Side-chain requirements of a nanobody interface with a SnoaL-like domain-containing protein

The target is a SnoaL-like domain-containing protein, or possibly one domain of it, with the sequence: MQQFRQAVEANDHDAMAATLAEDVVFSSPVAFKPYRGKELTAAILRAVTRVFEDLRYVKTVEDIGGRDHVLFFETRIDDVTVHGCDILHLNSDGLIDNFTVMVRPLSAAQALSKAMATEFAAEMGSMASEEKQDKQ

The starting binder is a nanobody of 115 residues: QVQLVESGGGLVQAGGSLRLSCAASGFTDNPNYTYWYRQAPGKEREWVAAIVKLIGYTEYADSVKGRFTISRDNAKNTVYLQMNSLKPEDTAVYYCYVLYDEQYWGQGTQVTVSA

A model of the two together, with the target as the first chain:
């Protein structure tokens, strides 16, 4: 899990994407239905790095087998304080195949949902022209 | 099977109005994020408007603020784009986009605004 944390701390989007399995399932703190796939998850993470300000990891928990990691973070969206955690499961190749984010309090989740609407829209505009209309 | 179907496009004179519809089917629950994009010939697809169902939030690109309104009819699972005070620069194919478990795009509806 050191690679993901280091990539986030460096704001290195390519390094963050490199930690993801192709079939990663991403559970957003602001939508019930999980998102599927590395490309979409990487786009969400890029958008989030423009939303979160002064992010720092404050606590880490992992299971004995080293497959499940929880990284607790504190950050800010404008003047709203955000506390959250990244819950990461690693597959046998050491890549993240399940990525769940939770945030608190309610005002943080609302601020995140609002900010992501426009930042994610920017990511999708650049992706839309070639990709996915008849895929799989 | 998930489908998005846009309708309501057409030819209109500058200053006129159109209402676009995006009818969604095949979702087990209503998507939280629905977007309108548009693509003019020779340009990249650009974001126009967004609606976030769970928090009742709408947002618009600067070029359409005050002229376009996105709205939702939950009973019909349909999202609308009301376009007023249309300009020739609004001429484009308009696409509905839903972020659910994957990305879903409609086929687009042509809007042509004549001078």
């Amino acid at each position: 899990m050191q690679q993901f944390r280091q990539a986030v701390e460096a704001n290195d989007h390519d390094a963050m994407a490199a930690t993801l399995a192709e079939d990663v399932v991403f559970s957003s703190p602001v939508a019930f239905k999980p998102y599927r796939g590395k490309e979409l998850t990487a786009a969400i993470l890029r958008a989030v790095t423009r939303v979160f300000e002064d992010l720092r990891y404050v606590k880490t928990v992992e299971d004995i087998g080293g497959r499940d990691h929880v990284l607790f973070f504190e950050t800010r969206i404008d003047d709203v304080t955000v506390h959250g955690c990244d819950i990461l499961h690693l597959n046998s190749d050491g890549l993240i195949d399940n990525f769940t984010v939770m945030v608190r309090p309610l005002s943080a989740a609302q601020a995140l949902s609002k900010a992501m609407a426009t930042e994610f829209a920017a990511e999708m505009g650049s992706m839309a022209s070639e990709e996915k209309q008849d895929k799989q | 099977q998930v489908q998005l179907v846009e309708s309501g496009g057409g030819l209109v004179q500058a200053g006129g109005s159109l209402r676009l519809s995006c009818a969604a089917s095949g979702f087990t629950d209503n998507p939280n994020y629905t977007y309108w994009y548009r693509q003019a010939p020779g340009k990249e697809r650009e974001w126009v408007a967004a609606i976030v169902k769970l928090i009742g939030y709408t947002e618009y690109a600067d070029s359409v603020k005050g002229r376009f309104t996105i709205s939702r009819d939950n009973a019909k699972n349909t999202v609308y784009l009301q376009m007023n005070s249309l300009k020739p620069e609004d001429t484009a194919v308009y696409y509905c986009y839903v972020l659910y478990d994957e990305q879903y795009w409609g086929q687009g509806t042509q809007v042509t605004v004549s001078a």

Residues are numbered sequentially along each chain, not by an antibody scheme. All structures and binding outcomes here come from computation rather than experiment.

The site comprises a target loop from Val30 to Arg36, the nearby Leu40, and a helical stretch from about Gln110 to Ser129. The binder's CDR2 and framework lie along the helical stretch, while CDR1 and CDR3 bridge it and the loop. Each variant is made from, and compared with, the best design so far, called the template.

If Tyr57→Val + Asp101→Val is applied to the binder, predicted binding goes down. Val57 still meets target Lys114, and Val101 keeps both the contact with target Lys33 and the backbone hydrogen bond to Arg36, against which it now also packs. Losing an aromatic ring, or a negative charge between two basic residues, may outweigh that addition.

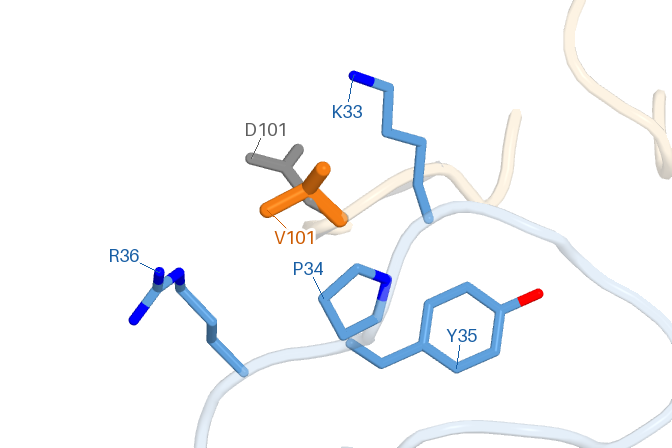
Asp101→Val beside target Lys33, Pro34, Tyr35 and Arg36, with the old side chain gray, the new one orange and target residues blue. These views use one predicted model apiece and draw its polar contacts as dashes; some don't hold up in repeat predictions, and the text doesn't count them.

The Ile55→Asn + Tyr100→Ile variant is expected to bind far worse. Binder Ile55 rests against target Ser113 and Lys114, whereas the polar asparagine only grazes that helix. Ile100 stays against target Lys33 but lacks a flat ring to lay along the lysine's hydrocarbon stem. Either change could be responsible.

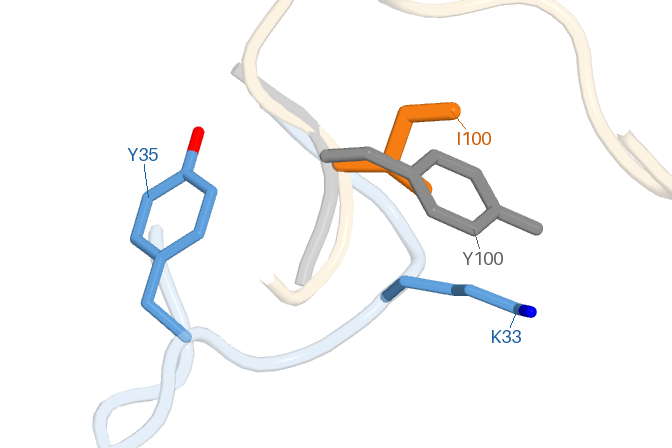
Tyr100→Ile with target Lys33 and Tyr35.

Modelled affinity after Leu99→Pro + Glu102→Trp stands far below that of the template. Binder Leu99 occupies a hydrophobic patch of target Tyr35, Leu40 and Phe120, while Glu102 only brushes Leu40. The variant cannot be placed reliably, so its contacts are unknown. Proline may distort CDR3, or the bulky tryptophan may be hard to accommodate.

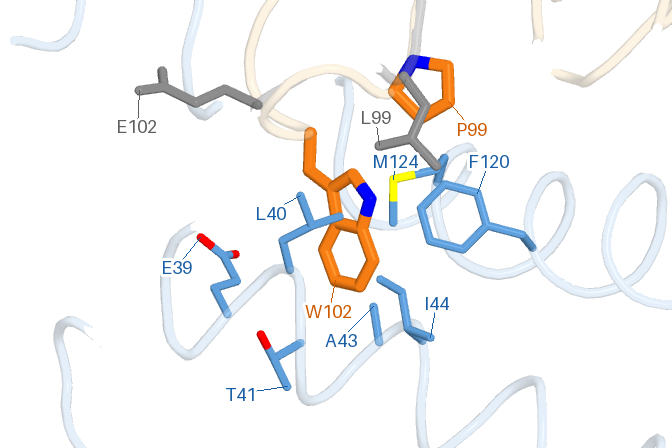
Leu99→Pro + Glu102→Trp laid onto the template's pose, near target Leu40, Ile44, Phe120 and Met124.

The Tyr97→Thr + Leu99→Lys variant is a much worse predicted binder than the template. It removes the ring that lies against target Met124 and substitutes a charged residue for the leucine in the hydrophobic patch. Burying a lysine is generally costly, but with no dependable model of the complex this explanation remains an inference.

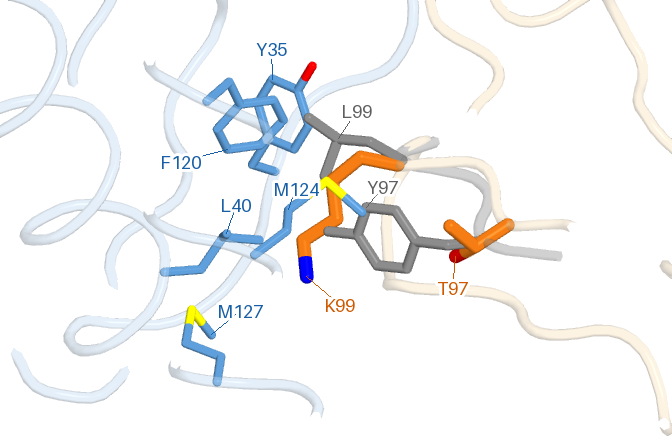
Tyr97→Thr + Leu99→Lys with target Tyr35, Leu40, Phe120, Met124 and Met127.

Once Leu54→Ile + Leu99→Met is introduced, the nanobody is computed to bind more tightly. Met99 retains the leucine's partners and also reaches target Ile44 and Met124, while binder Tyr33 gains contact with target Phe120. Ile54 only skims target Val30 and Ser113. The longer, flexible methionine plausibly fills the patch better, although its contribution is not isolated. Both mutations enter the template.

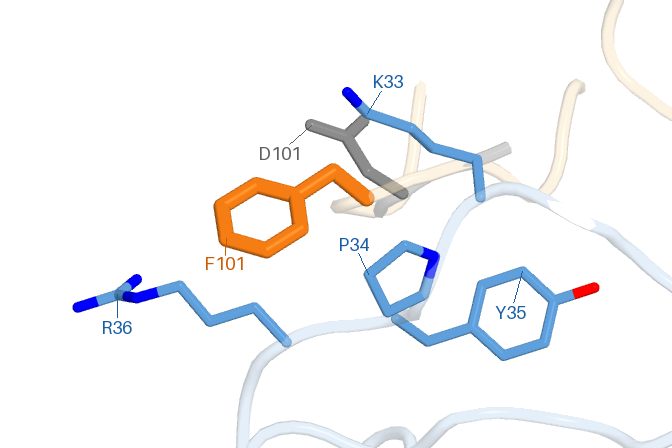
Asp101→Phe with target Lys33, Pro34, Tyr35 and Arg36.

The order of variants needs one correction here: Leu54→Ala + Asp101→Phe precedes the pair just described and is made from the starting design. Following these mutations, the binder is predicted to bind more weakly than that design, and neither is kept. Ala54 loses a marginal contact with target Val30. Phe101 keeps the backbone hydrogen bond but leaves target Lys33 for Pro34, Tyr35 and Arg36, an exchange that may not repay the loss of charge.

Also made from the starting design, before the template changes, is Thr28→Lys + Tyr57→Pro. If this pair is applied, predicted binding drops steeply. Binder Thr28 lies at the fringe of target Lys33 and Tyr57 against Lys114, but the variant has no reliable placement. Charge repulsion at position 28 and backbone strain at position 57 are both possible causes.

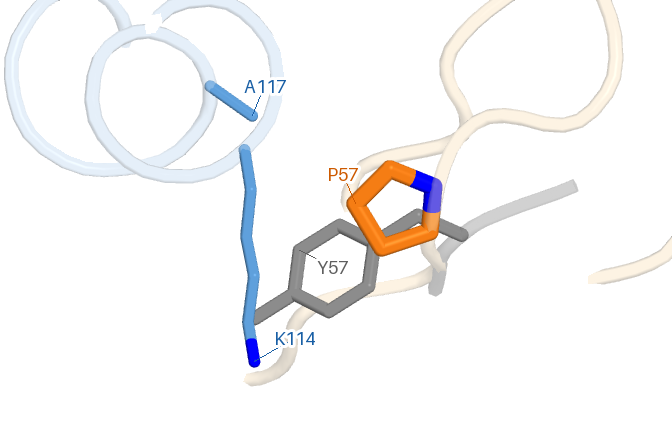
Tyr57→Pro with target Lys114 and Ala117.

Leu54→Ile + Leu99→Met takes its place in the series at this point, with the predicted gain and wider hydrophobic contacts described above. The template now carries Ile54 and Met99.

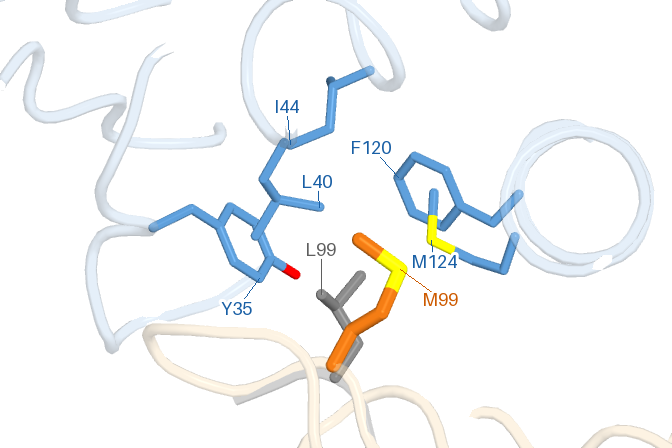
Leu99→Met with target Tyr35, Leu40, Ile44, Phe120 and Met124.

The Tyr57→Trp variant is expected to bind worse. In this template Tyr57 touches both Lys114 and Ala117 of the target, whereas tryptophan keeps only Lys114. The larger ring apparently fits the helix surface less well.

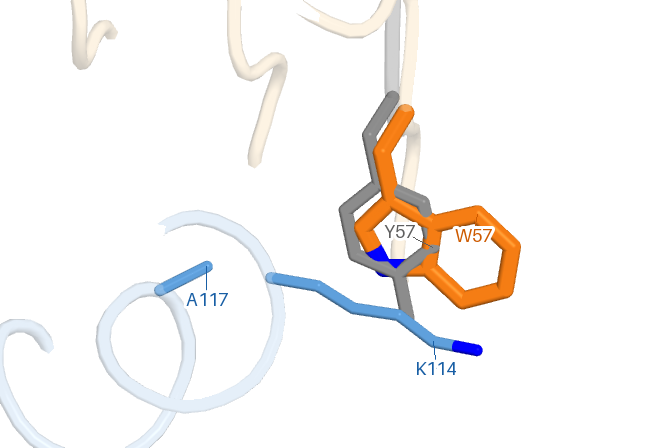
Tyr57→Trp with target Lys114 and Ala117.

Computed affinity after Tyr100→Arg stands far below that of the template. Both side chains lie against target Lys33, but arginine brings its positive charge close to the lysine's. Repulsion, probably compounded by loss of the ring, is a likely cause, and a new contact between binder Asp101 and target Arg36 does not compensate.

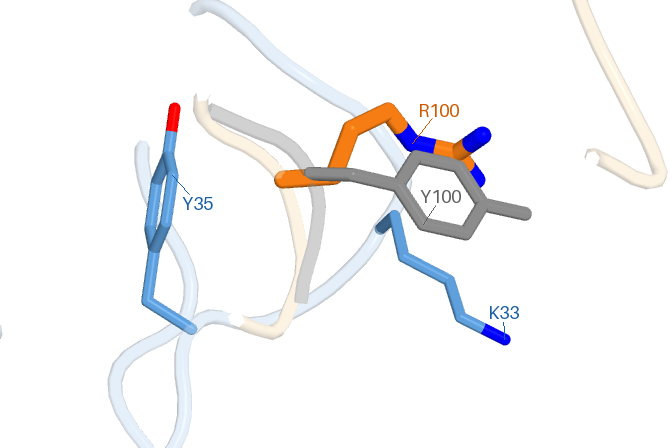
Tyr100→Arg with target Lys33 and Tyr35.

The Asn32→Ser + Tyr97→Lys variant is a poorer predicted binder than the template. Binder Ser32 touches target Ala31 but lacks the asparagine's hydrogen bond to the Val30 backbone, and Lys97 trades packing against target Met124 for a hydrogen bond to its backbone. Binder Tyr33 also loses a hydrogen bond to target Ser113, while Met99 and Gln103 part from target Ile44 and Leu40, respectively. The loosening spans two binder loops and cannot be assigned to one mutation.

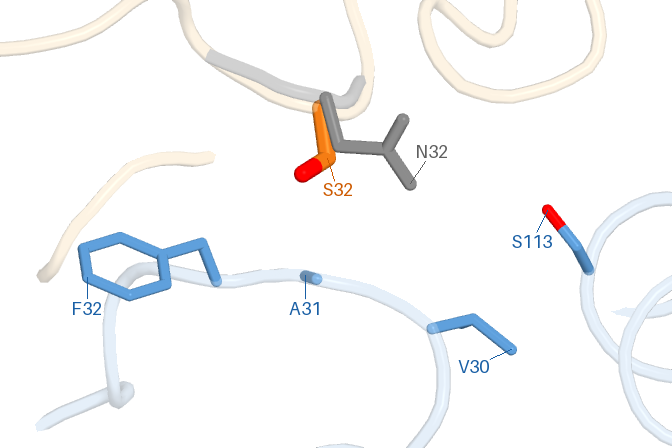
Asn32→Ser with target Val30, Ala31, Phe32 and Ser113.

Once Asp101→Phe is introduced alone, modelled binding becomes weaker. The backbone hydrogen bond to target Arg36 survives, and the ring settles against Pro34 and Arg36, but contact with target Lys33 disappears. This isolates position 101 and suggests that an acidic side chain suits the basic loop better than a hydrophobic one.

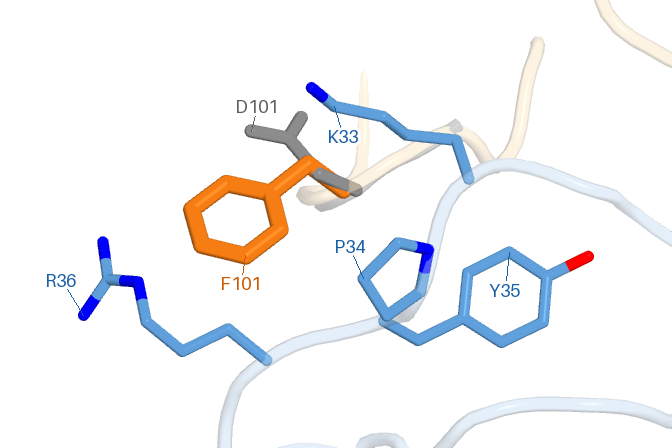
Asp101→Phe beside the target loop from Lys33 to Arg36.

Following Glu59→Pro, the binder is predicted to bind more strongly. Both residues touch target Thr118, so the contacts do not explain the gain. A stiffer backbone or removal of the charge might contribute. Pro59 joins the template.

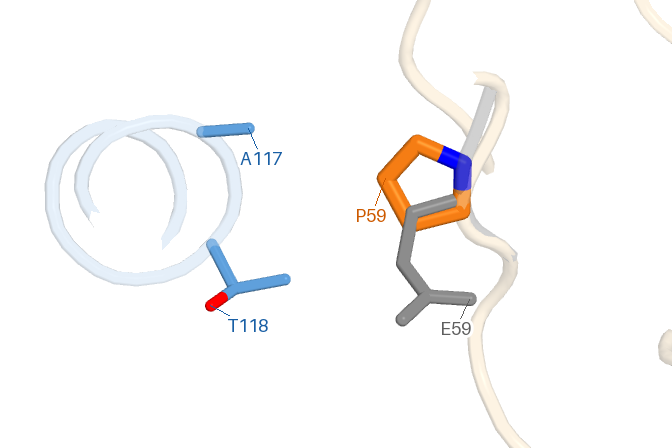
Glu59→Pro with target Ala117 and Thr118.

If Asp29→Phe + Tyr97→Leu is applied, predicted binding goes up. Binder Phe29 packs against target Phe32, which the aspartate scarcely reaches, and Leu97 preserves the contact with target Met124. Binder Tyr33 adds packing against target Ser113 and Met116, and Val52 against Ser113, although Gln103 loses target Leu40. The aromatic pairing is an attractive explanation, but the smaller residue at 97 could also help the surfaces settle together. Both mutations are carried forward.

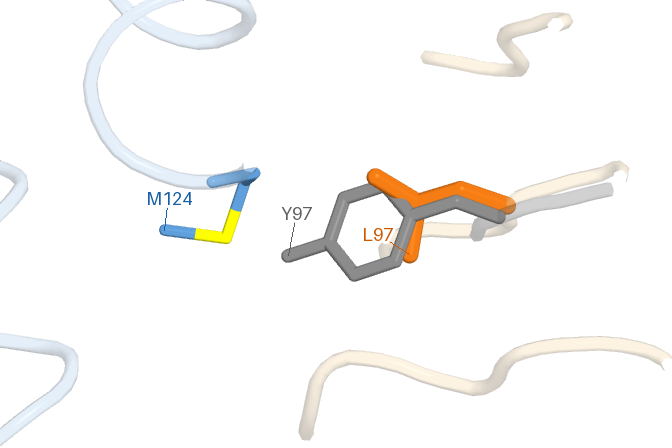
Tyr97→Leu with target Met124.

The Asn32→Gly variant is expected to bind less well. Binder Asn32 hydrogen-bonds to the target's Val30 backbone and Ser113 and touches Ala31, whereas glycine makes no consistent contact. The neighboring binder Tyr33 also loses packing against Val30 and Ser113 and a hydrogen bond to the latter. The asparagine therefore seems both to grip the target and to position its neighbor.

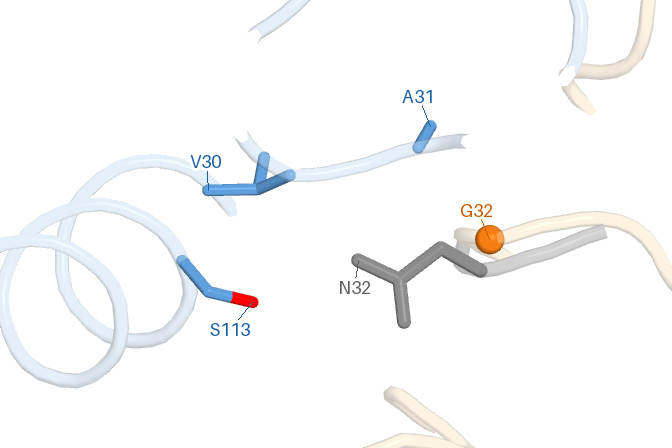
Asn32→Gly with target Val30, Ala31 and Ser113.

Modelled affinity after Tyr100→Gln + Asp101→Trp stands below that of the template. Gln100 remains against target Lys33. Trp101 leaves that lysine, touches target Val25, Pro34 and Arg36, and adds a backbone hydrogen bond with Pro34. These additions apparently fail to offset losing the tyrosine ring, the negative charge and the packing of binder Tyr33 against target Ser113.

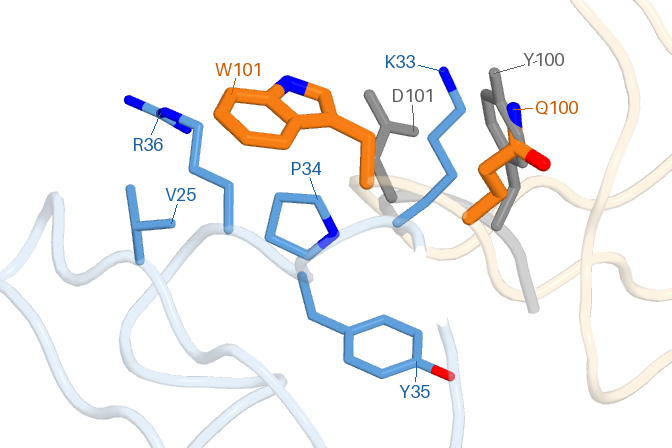
Tyr100→Gln + Asp101→Trp with target Val25 and Lys33 to Arg36.

Made on the current template, the Tyr57→Trp variant is a far worse predicted binder. Tryptophan again retains target Lys114 and loses Ala117, and this time binder Ile54 also parts from target Ser113. The oversized ring may disturb the seating of CDR2 more widely.

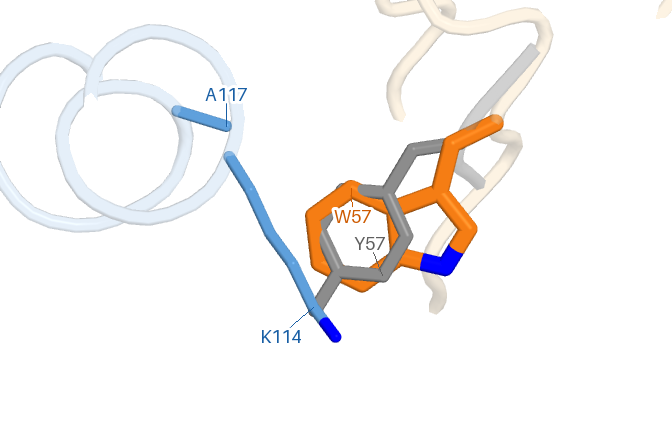
Tyr57→Trp beside target Lys114 and Ala117.

The best design overall carries Asp29→Phe + Leu54→Ile + Glu59→Pro + Tyr97→Leu + Leu99→Met. It is predicted to bind far better than the starting nanobody, and its interface is modelled with confidence. Its sequence is: QVQLVESGGGLVQAGGSLRLSCAASGFTFNPNYTYWYRQAPGKEREWVAAIVKIIGYTPYADSVKGRFTISRDNAKNTVYLQMNSLKPEDTAVYYCLVMYDEQYWGQGTQVTVSA

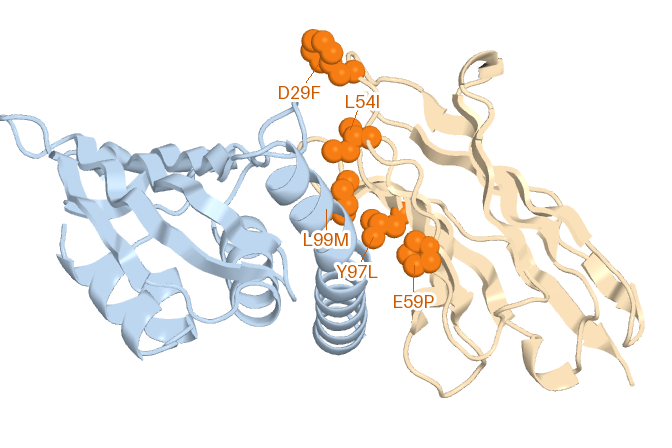
The final complex, with the target pale blue, the binder pale orange and side chains that differ from the start as orange spheres.

The predictions favor a binder that meets the target's hydrophobic surfaces with uncharged side chains: methionine at 99 against target Leu40, Phe120 and Met124, leucine at 97 against Met124, phenylalanine at 29 against Phe32, and isoleucine at 54 against Val30, although all four are supported only by paired mutations. Along the helical stretch they favor binder Tyr57 and, less certainly, Ile55, together with Pro59 for reasons the contacts leave open. Binder Tyr33, Tyr35 and Tyr37 hydrogen-bond to the helical backbone, and Trp47 and Trp105 add packing, but none of these is varied.

At the target loop, the predictions favor hydrogen-bonding Asn32, aromatic Tyr100 and acidic Asp101 on the binder. They disfavor positive charge beside target Lys33, hydrophobic replacements at binder position 101, shortening at 32 and tryptophan at 57. On the weaker evidence of double mutants, they also disfavor proline at 57 or 99 and lysine at 97 or 99.